# A nanobody against a GIY-YIG domain-containing protein

Target, a GIY-YIG domain-containing protein: MNSGIAQPGKAEPQWYLYLLECQRGTYTGITNNLAKRYQAHCTGKGARYTRANPPIALLGAEPFEDRAAASRAEYQLKQQTPSQKRRWAKQWPIQLDAH

Starting nanobody: QVQLVESGGGLVQAGGSLRLSCAASGFTSSNYNSGWYRQAPGKEREFVAAILWVDGKTYYADSVKGRFTISRDNAKNTVYLQMNSLKPEDTAVYYCAVTIWNPSRPAGVYTYWGQGTQVTVSS

Backbone model:
């Protein structure tokens, strides 16, 4: 009886790399639940930086297939200048369809 | 559909004042932050001012503190930027933006931008 074999997960939530505007700069992070993570940042439960520097806006979010891919992209984005991060974010707007 | 309509830009002499408006429509979420950004020729878009939905707190870039005031009229769903003591370096296209939290939709957080209004401050 092999009932102890783990079952694979059914659905993988969408992973995002995102950039937040804050008063004193930007915050870069990854998440598989953008709405919940954004709310956590807004209520002081997200990160030490955003507790001191509440988020003003979501500047952009790039989707990724899994956490490993998002994490590699996060490392690369964090190496870039503030101007480069803002240009990246403009390529990845998160908007509902126009229609 | 979400629509942001900016108005109030124009030409003004240094030391003068302008009031920008951003009227928002087309969404049912009440949970959104509003902000003003600006972009001068040859520069990246930069943060100017924001007003947060949660507590109504306001935040300003250091370059505009004491001169600019952001406010919101919830009845008109409109955000304002009062700009006093204007300087030539305030010359830019000014954009309003809203970040809407709506967890019932995919991604659950969305940012919309206006088309911009030109502010030109002559010396």
């Amino acid at each position: 009886m092999n009932s102890g074999i783990a079952q694979p997960g059914k659905a993988e939530p969408q992973w995002y790399l995102y950039l937040l505007e804050c008063q004193r700069g930007t915050y870069t992070g990854i998440t598989n639940n953008l709405a919940k993570r954004y709310q956590a940042h807004c209520t002081g439960k997200g990160a030490r930086y955003t507790r001191a520097n509440p988020p003003i806006a979501l500047l952009g979010a790039e989707p990724f297939e899994d956490r490993a891919a998002a994490s590699r992209a996060e490392y690369q984005l964090k190496q870039q200048t503030p101007s480069q991060k803002r240009r990246w974010a403009k390529q990845w707007p998160i908007q509902l369809d126009a229609h | 559909q979400v629509q942001l309509v900016e108005s109030g830009g124009g030409l003004v002499q240094a030391g003068g004042s302008l009031r920008l408006s951003c009227a928002a429509s087309g969404f049912t979420s009440s949970n959104y932050n509003s902000g003003w950004y600006r972009q001068a020729p040859g520069k990246e878009r930069e943060f100017v001012a924001a007003i947060l939905w949660v507590d109504g707190k306001t935040y300003y870039a250091d370059s505009v503190k004491g001169r600019f005031t952001i406010s919101r009229d919830n009845a008109k769903n409109t955000v304002y930027l009062q700009m006093n003591s204007l300087k030539p370096e305030d010359t830019a296209v000014y954009y309003c933006a809203v970040t809407i939290w709506n967890p019932s939709r995919p991604a659950g957080v969305y940012t919309y931008w206006g088309q911009g209004t030109q502010v030109t401050v002559s010396s």

The site combined helical residues of the target (L34, A35, Y38, Q39, S83, R87), strand residues (E21, I56 to L59) and loops, including I94 to D97. The nanobody's CDR3 lay against the helix carrying Y38 and the loop carrying I94, while CDR1, CDR2 and part of the framework gathered around target I56. Numbering is sequential along each chain and follows no antibody scheme.

All structures and changes in binding described here were predicted, and none was measured. Each variant was compared with the parent sequence, meaning the best design up to that point. Mutations always refer to the nanobody.

## CDR3 beside target Y16 and I94

A107->I/Y110->L was predicted to be damaging. Binder A107 had made a backbone hydrogen bond with target A35, whereas isoleucine lay against target Y16 without that bond. Binder Y110 had covered target I94, Q95 and L96, but leucine only grazed I94 and Q95. Binder T99 and T111 also lost hydrogen bonds to the target backbone, suggesting that CDR3 had shifted.

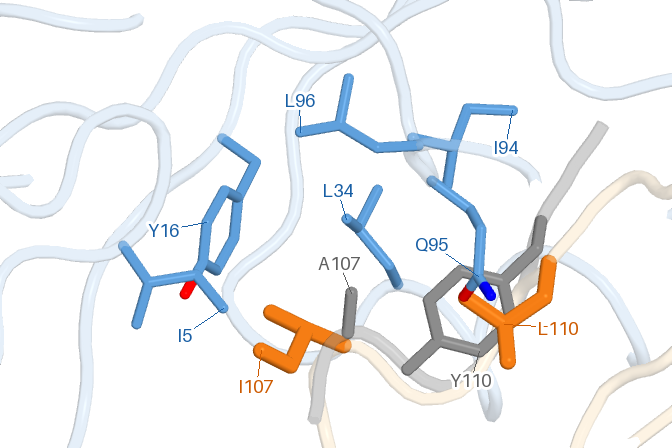
A107->I/Y110->L near target Y16, L34 and I94 to L96, with old side chains in gray, new ones in orange and target residues in blue. Throughout, dashed lines are the polar contacts of just the one model drawn; the discussion ignores those that don't recur across predictions.

On its own, A107->V was also predicted to be damaging. Valine reached target Y16 and I94, but the bond to A35 again disappeared, as did hydrogen bonds from binder N33 to target Y38 and from binder T99 to target L58. Extra bulk here seemed to cost more in loop placement than it returned in packing.

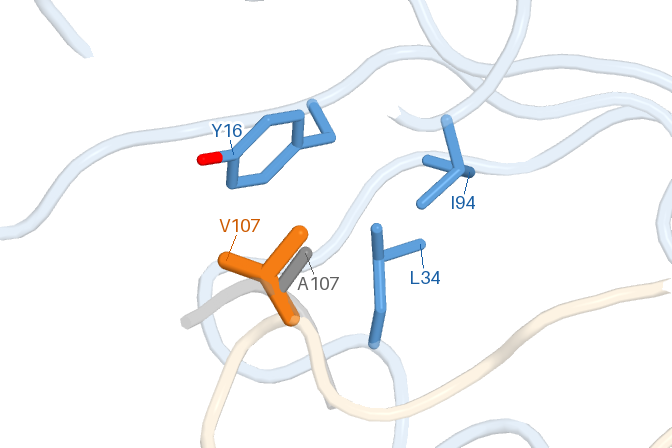
A107->V with target Y16, L34 and I94.

## CDR2 and the span of CDR3

The variant Y59->L/Y112->D was predicted to be advantageous and became the parent sequence. In CDR2, leucine kept the tyrosine's contacts with target Q23 and P54. In CDR3, aspartate gave up the packing on target Q95 and the hydrogen bond to the L96 backbone. Elsewhere, binder L52 gained target P54, binder W53 gained Q39, and binder E44 traded its salt bridge with R87 for a hydrogen bond to S83. These mixed changes did not clearly explain the gain or assign it to either mutation.

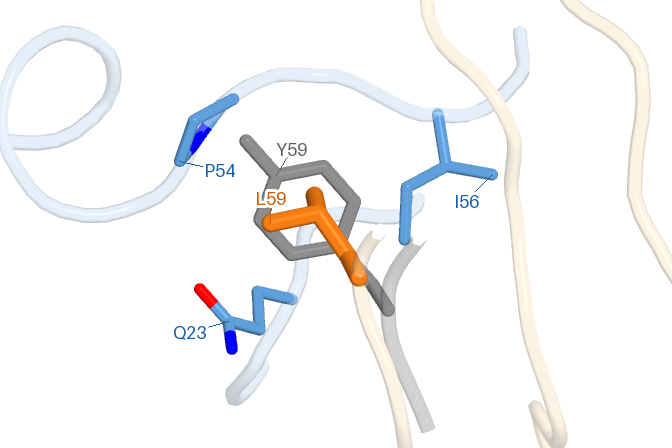
Y59->L with target Q23, P54 and I56.

R105->Y/Y110->V was predicted to be severely damaging, and the complex could no longer be placed with confidence. Binder R105 had hydrogen-bonded to the backbone of target H99, and Y110 had rested on target I94 to L96. Losing a long, flexible donor and a broad ring together may have left CDR3 poorly supported.

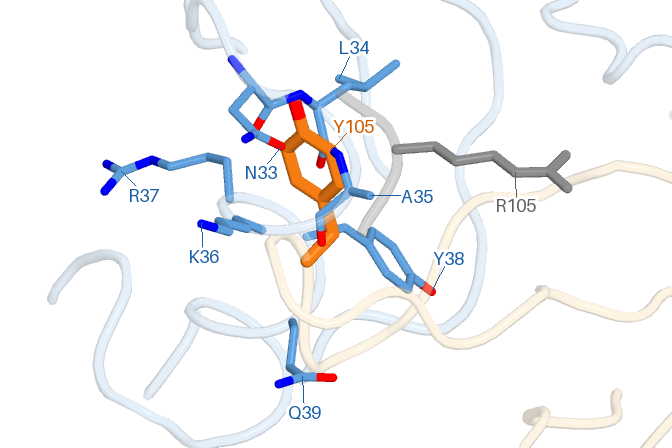
R105->Y, overlaid on the parent's pose, beside target N33 to Q39.

For T99->I/P106->R, the prediction was again severe damage, with no reliable binding geometry. Binder T99 had packed on target Y38 and hydrogen-bonded to the L58 backbone, and isoleucine lacks its hydroxyl. Binder P106 had sat against target N33, making backbone bonds with L34 and A35. Arginine may have loosened a turn that proline held in shape.

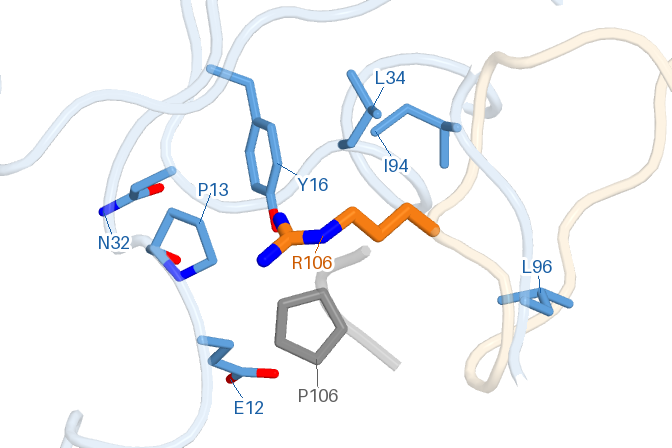
P106->R, overlaid on the parent's pose, near target Y16, N32, L34 and I94.

The single mutation D112->N was predicted to be tolerated, with no real change, and was not kept. Neither aspartate nor asparagine held a steady contact with the target, so removing the charge apparently mattered little in this setting. Binder T99 regained target A57, while binder N33 lost its bond to the I56 backbone.

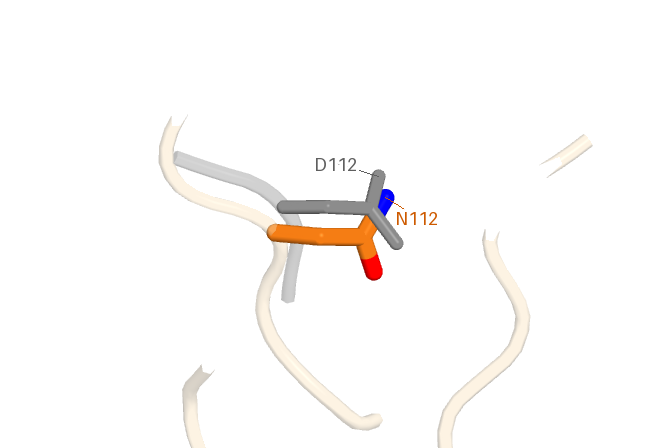
D112->N, with no target residue near enough to be drawn.

## Around target I56 and the Y38 helix

N33->V/A50->G was predicted to be highly damaging and gave no dependable model of the complex. Binder N33, in CDR1, had hydrogen-bonded to target Y38 and the backbone of P55 and I56, which a valine side chain cannot do. Glycine in CDR2 also removed the methyl group that A50 had set against target I56. Either loss could have contributed.

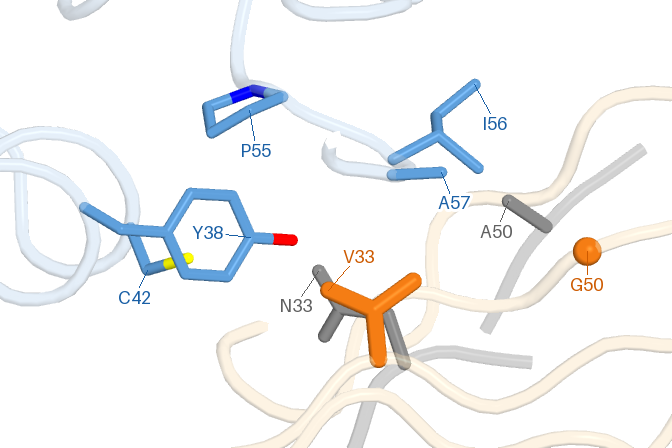
N33->V/A50->G with target Y38, C42 and P55 to A57.

Back in CDR3, R105->D/P106->W was predicted to be damaging. Aspartate lost the arginine's bond to target H99 and only brushed A35 and L96. Tryptophan kept the backbone bond to target L34 but not to A35, and packed on target A6 instead of N33. The larger surface apparently did not make up for the contacts given up at this turn.

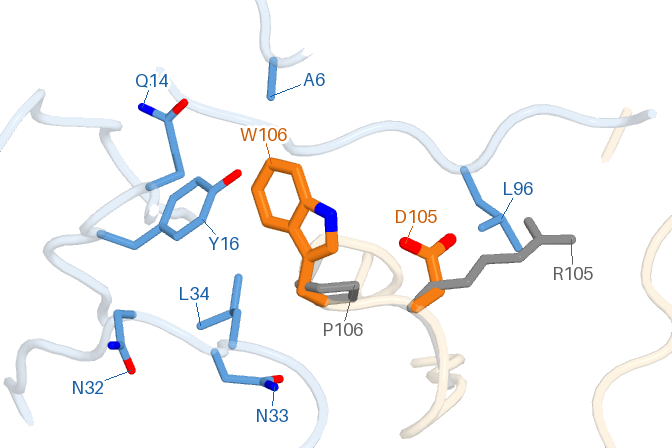
R105->D/P106->W near target A6, Y16, N33, L34 and L96.

W101->L was predicted to be advantageous and was carried forward. The CDR3 tryptophan had packed on target Y38, Q39 and C42 and hydrogen-bonded to Q39. Leucine gave up that bond and C42, settling against A35, Y38 and Q39. Binder W53 lost its contacts with Q39 and C42, but binder N33 now packed on target I56, F47 on E21, and E44 recovered its salt bridge with R87. A compact aliphatic group on this helix may have let the rest of the nanobody seat better.

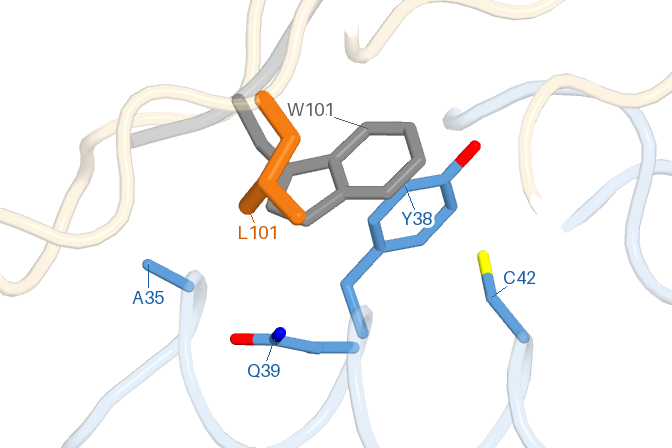
W101->L with target A35, Y38, Q39 and C42.

Severe damage was predicted for N33->L/A107->M, whose placement on the target was uncertain. Leucine is close to asparagine in size but could not supply its side-chain hydrogen bonds to target Y38, P55 and I56. Methionine added bulk where binder A107 had lightly touched target Y16, L34 and I94, and where valine had already fared poorly.

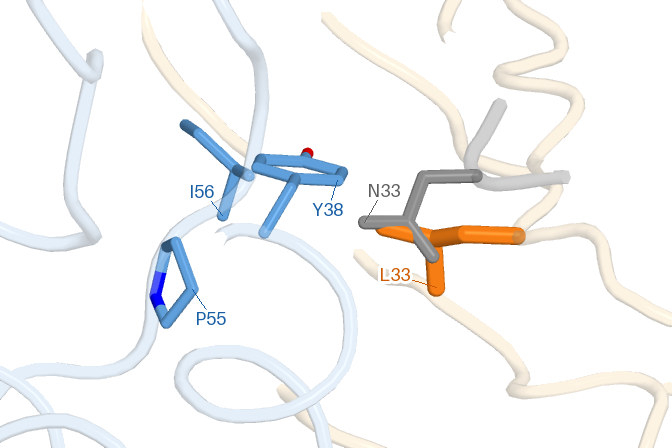
N33->L with target Y38, P55 and I56.

## CDR3 and the loop from target I94 to D97

P103->T/Y110->R was predicted to be tolerated, without a gain, so the parent sequence stayed. Binder P103 had hardly reached target A35 and Q39, whereas threonine packed on Q39. Arginine dropped the tyrosine's contacts with target I94 and Q95, but lay against L96 and hydrogen-bonded to its backbone. Gains and losses seemed to balance, showing that a ring at binder position 110 was not indispensable in this combination.

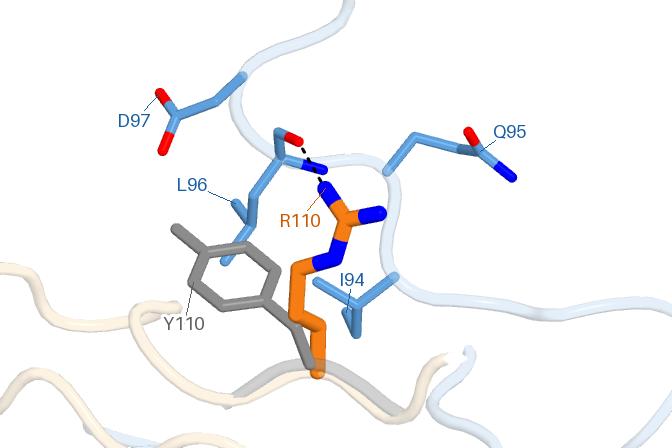
Y110->R with target I94, Q95, L96 and D97.

The pair N33->W/R105->H was predicted to be strongly damaging, with no trustworthy pose. Tryptophan put a large ring where binder N33 had fitted between target Y38 and the P55 and I56 backbone. Histidine, shorter and mostly neutral, was unlikely to preserve the salt bridge that binder R105 made with target D97 in this parent.

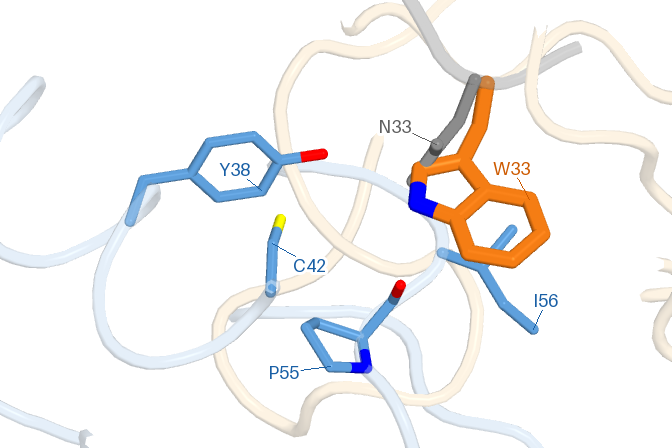
N33->W, overlaid on the parent's pose, with target Y38, C42, P55 and I56.

G108->T/Y110->F was likewise predicted to be severely damaging, leaving the binding mode unresolved. Binder G108 had only skimmed target A35, but glycine permits backbone angles that a branched residue such as threonine resists. Phenylalanine retained the ring that had covered target I94 to L96 and removed only its hydroxyl. The effects of the two could not be separated.

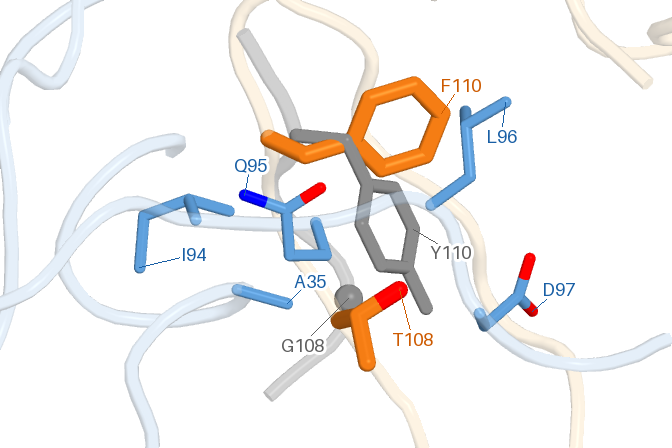
G108->T/Y110->F with target A35 and I94 to D97.

## The base and turn of CDR3

Alone, T99->P was predicted to be severely damaging, and no confident complex emerged. In this parent, binder T99 had packed on target Y38 and A57. Proline removes both the hydroxyl and the backbone NH and restricts the chain, so it may have distorted the base of CDR3.

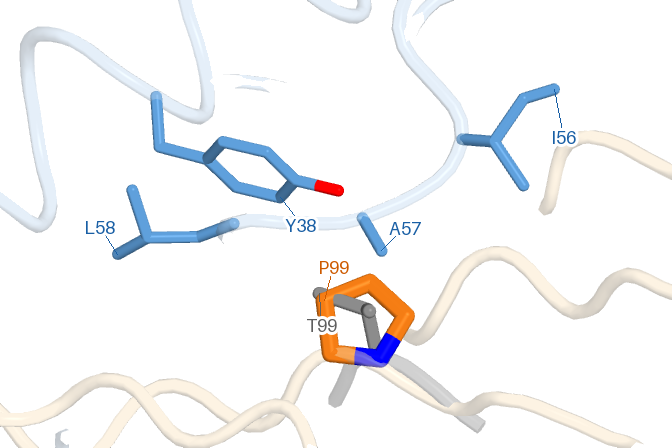
T99->P with target Y38, I56, A57 and L58.

With G108->Y/Y110->S, the predicted damage was again large and the pose unreliable. Tyrosine introduced a bulky ring beside target A35 where glycine had needed almost no room. Serine removed most of the surface that binder Y110 had offered to target I94 to L96. Crowding, lost packing or both could have been responsible.

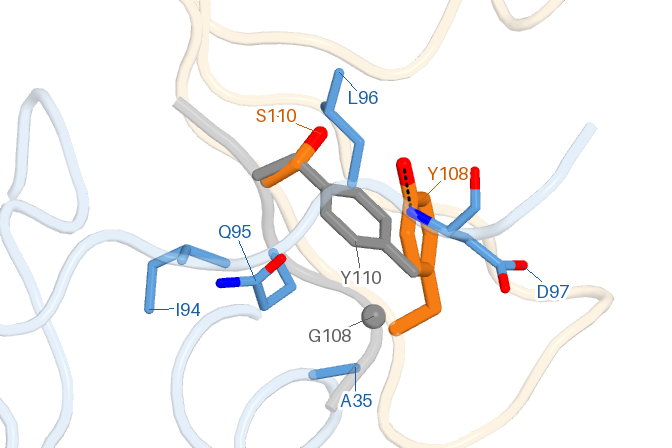
G108->Y/Y110->S with target A35 and I94 to D97.

A107->G/D112->N was predicted to be advantageous and became the parent sequence. Glycine, like alanine, made only glancing contact with target Y16, L34 and I94. Asparagine, unlike aspartate, packed on target Q95 and L96 and hydrogen-bonded to the L96 backbone. Binder Q1 and V2 gained backbone bonds to target D97, and binder T99 regained its bond to L58. D112->N had made no difference in an earlier parent, so glycine may have let the loop settle and the asparagine engage. That parent also carried W101, however, so the credit remained uncertain.

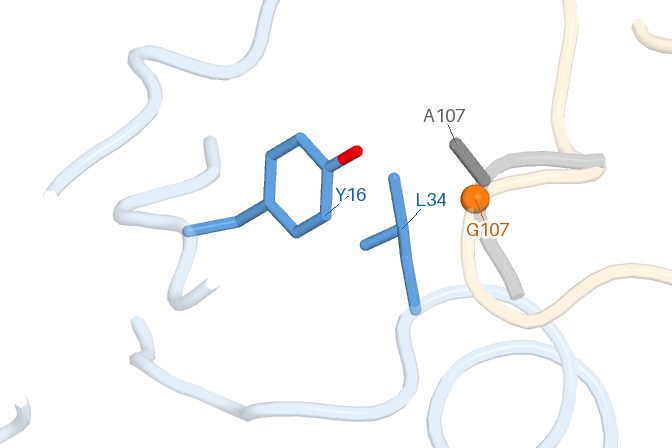
A107->G with target Y16 and L34.

G108->F/Y110->L was predicted to be heavily damaging and yielded no credible docked structure. Phenylalanine replaced the glycine next to target A35, while leucine offered a smaller surface to target I94 to L96. Every replacement of binder G108 had fared this way, consistent with a need for glycine, although each came with a change at position 110.

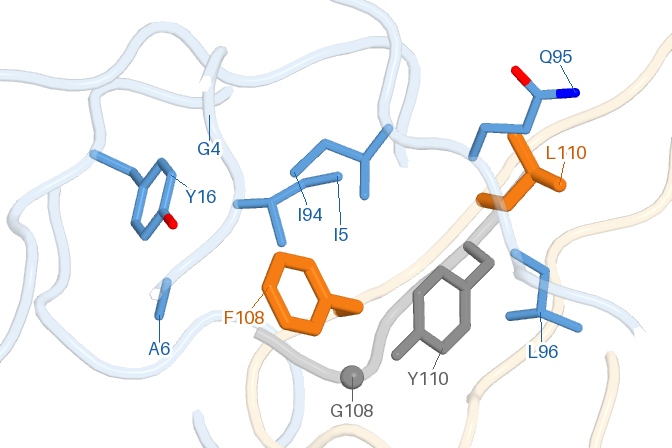
G108->F/Y110->L near target I5, Y16 and I94 to L96.

L101->F/Y110->F was predicted to be severely damaging. Both phenylalanines kept their predecessors' partners: target A35, Y38 and Q39 for binder position 101, and target I94 to L96 for position 110. Binder T99 lost its bond to the L58 backbone, but the contacts did not explain so large a decline.

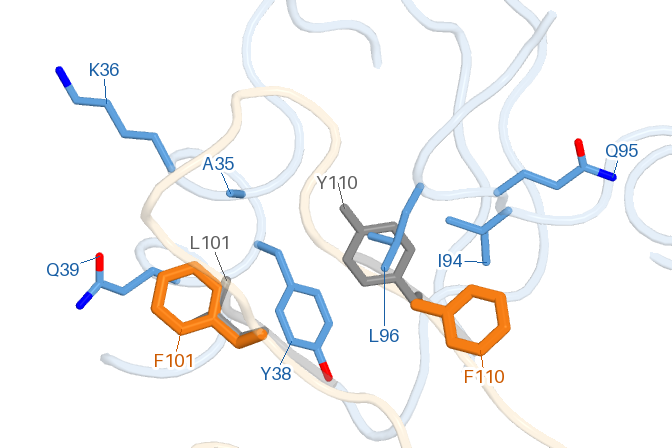
L101->F/Y110->F with target A35, Y38, Q39 and I94 to L96.

## The assembled interface

The best design carried Y59->L/W101->L/A107->G/Y112->N relative to the start. It was predicted to bind far better than the starting nanobody, with a confidently modelled interface.

Final nanobody: QVQLVESGGGLVQAGGSLRLSCAASGFTSSNYNSGWYRQAPGKEREFVAAILWVDGKTLYADSVKGRFTISRDNAKNTVYLQMNSLKPEDTAVYYCAVTILNPSRPGGVYTNWGQGTQVTVSS

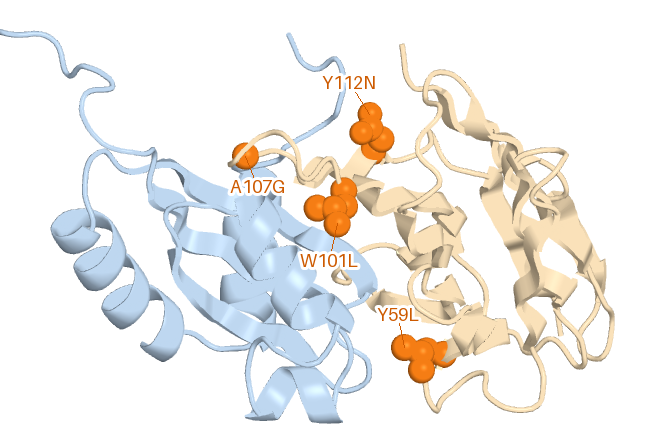
The final complex, with the target in pale blue, the nanobody in pale orange and side chains that differ from the start as orange spheres.

## What the predictions favor

The predictions favored hydrogen bonds to the target's exposed backbone, backed by compact packing. Binder N33 bridged target Y38, P55 and I56, T99 and T111 bonded to L58, and P106 met the backbone of L34 and A35. Small polar side chains suited positions 33, 99 and 111, and proline suited the turn at 106.

On the target's Y38 helix, leucine was preferred to tryptophan at binder position 101, alongside V109. Target I56 was surrounded by hydrophobic binder residues F47, A50, L52 and L59, while binder E44 and D62 paired with target R87 and R24 at the edges. The target loop from I94 to L96 was served by N112 and a large side chain at binder position 110, either tyrosine or, together with T103, arginine.

The predictions argued against enlarging binder position 107 or placing proline at 99. Variants that put hydrophobic residues at 33 or replaced R105, P106 or G108 also fared poorly, though always with a second mutation. The safest choice was to keep positions 107 and 108 minimal and avoid added bulk that cost hydrogen bonds to the target backbone.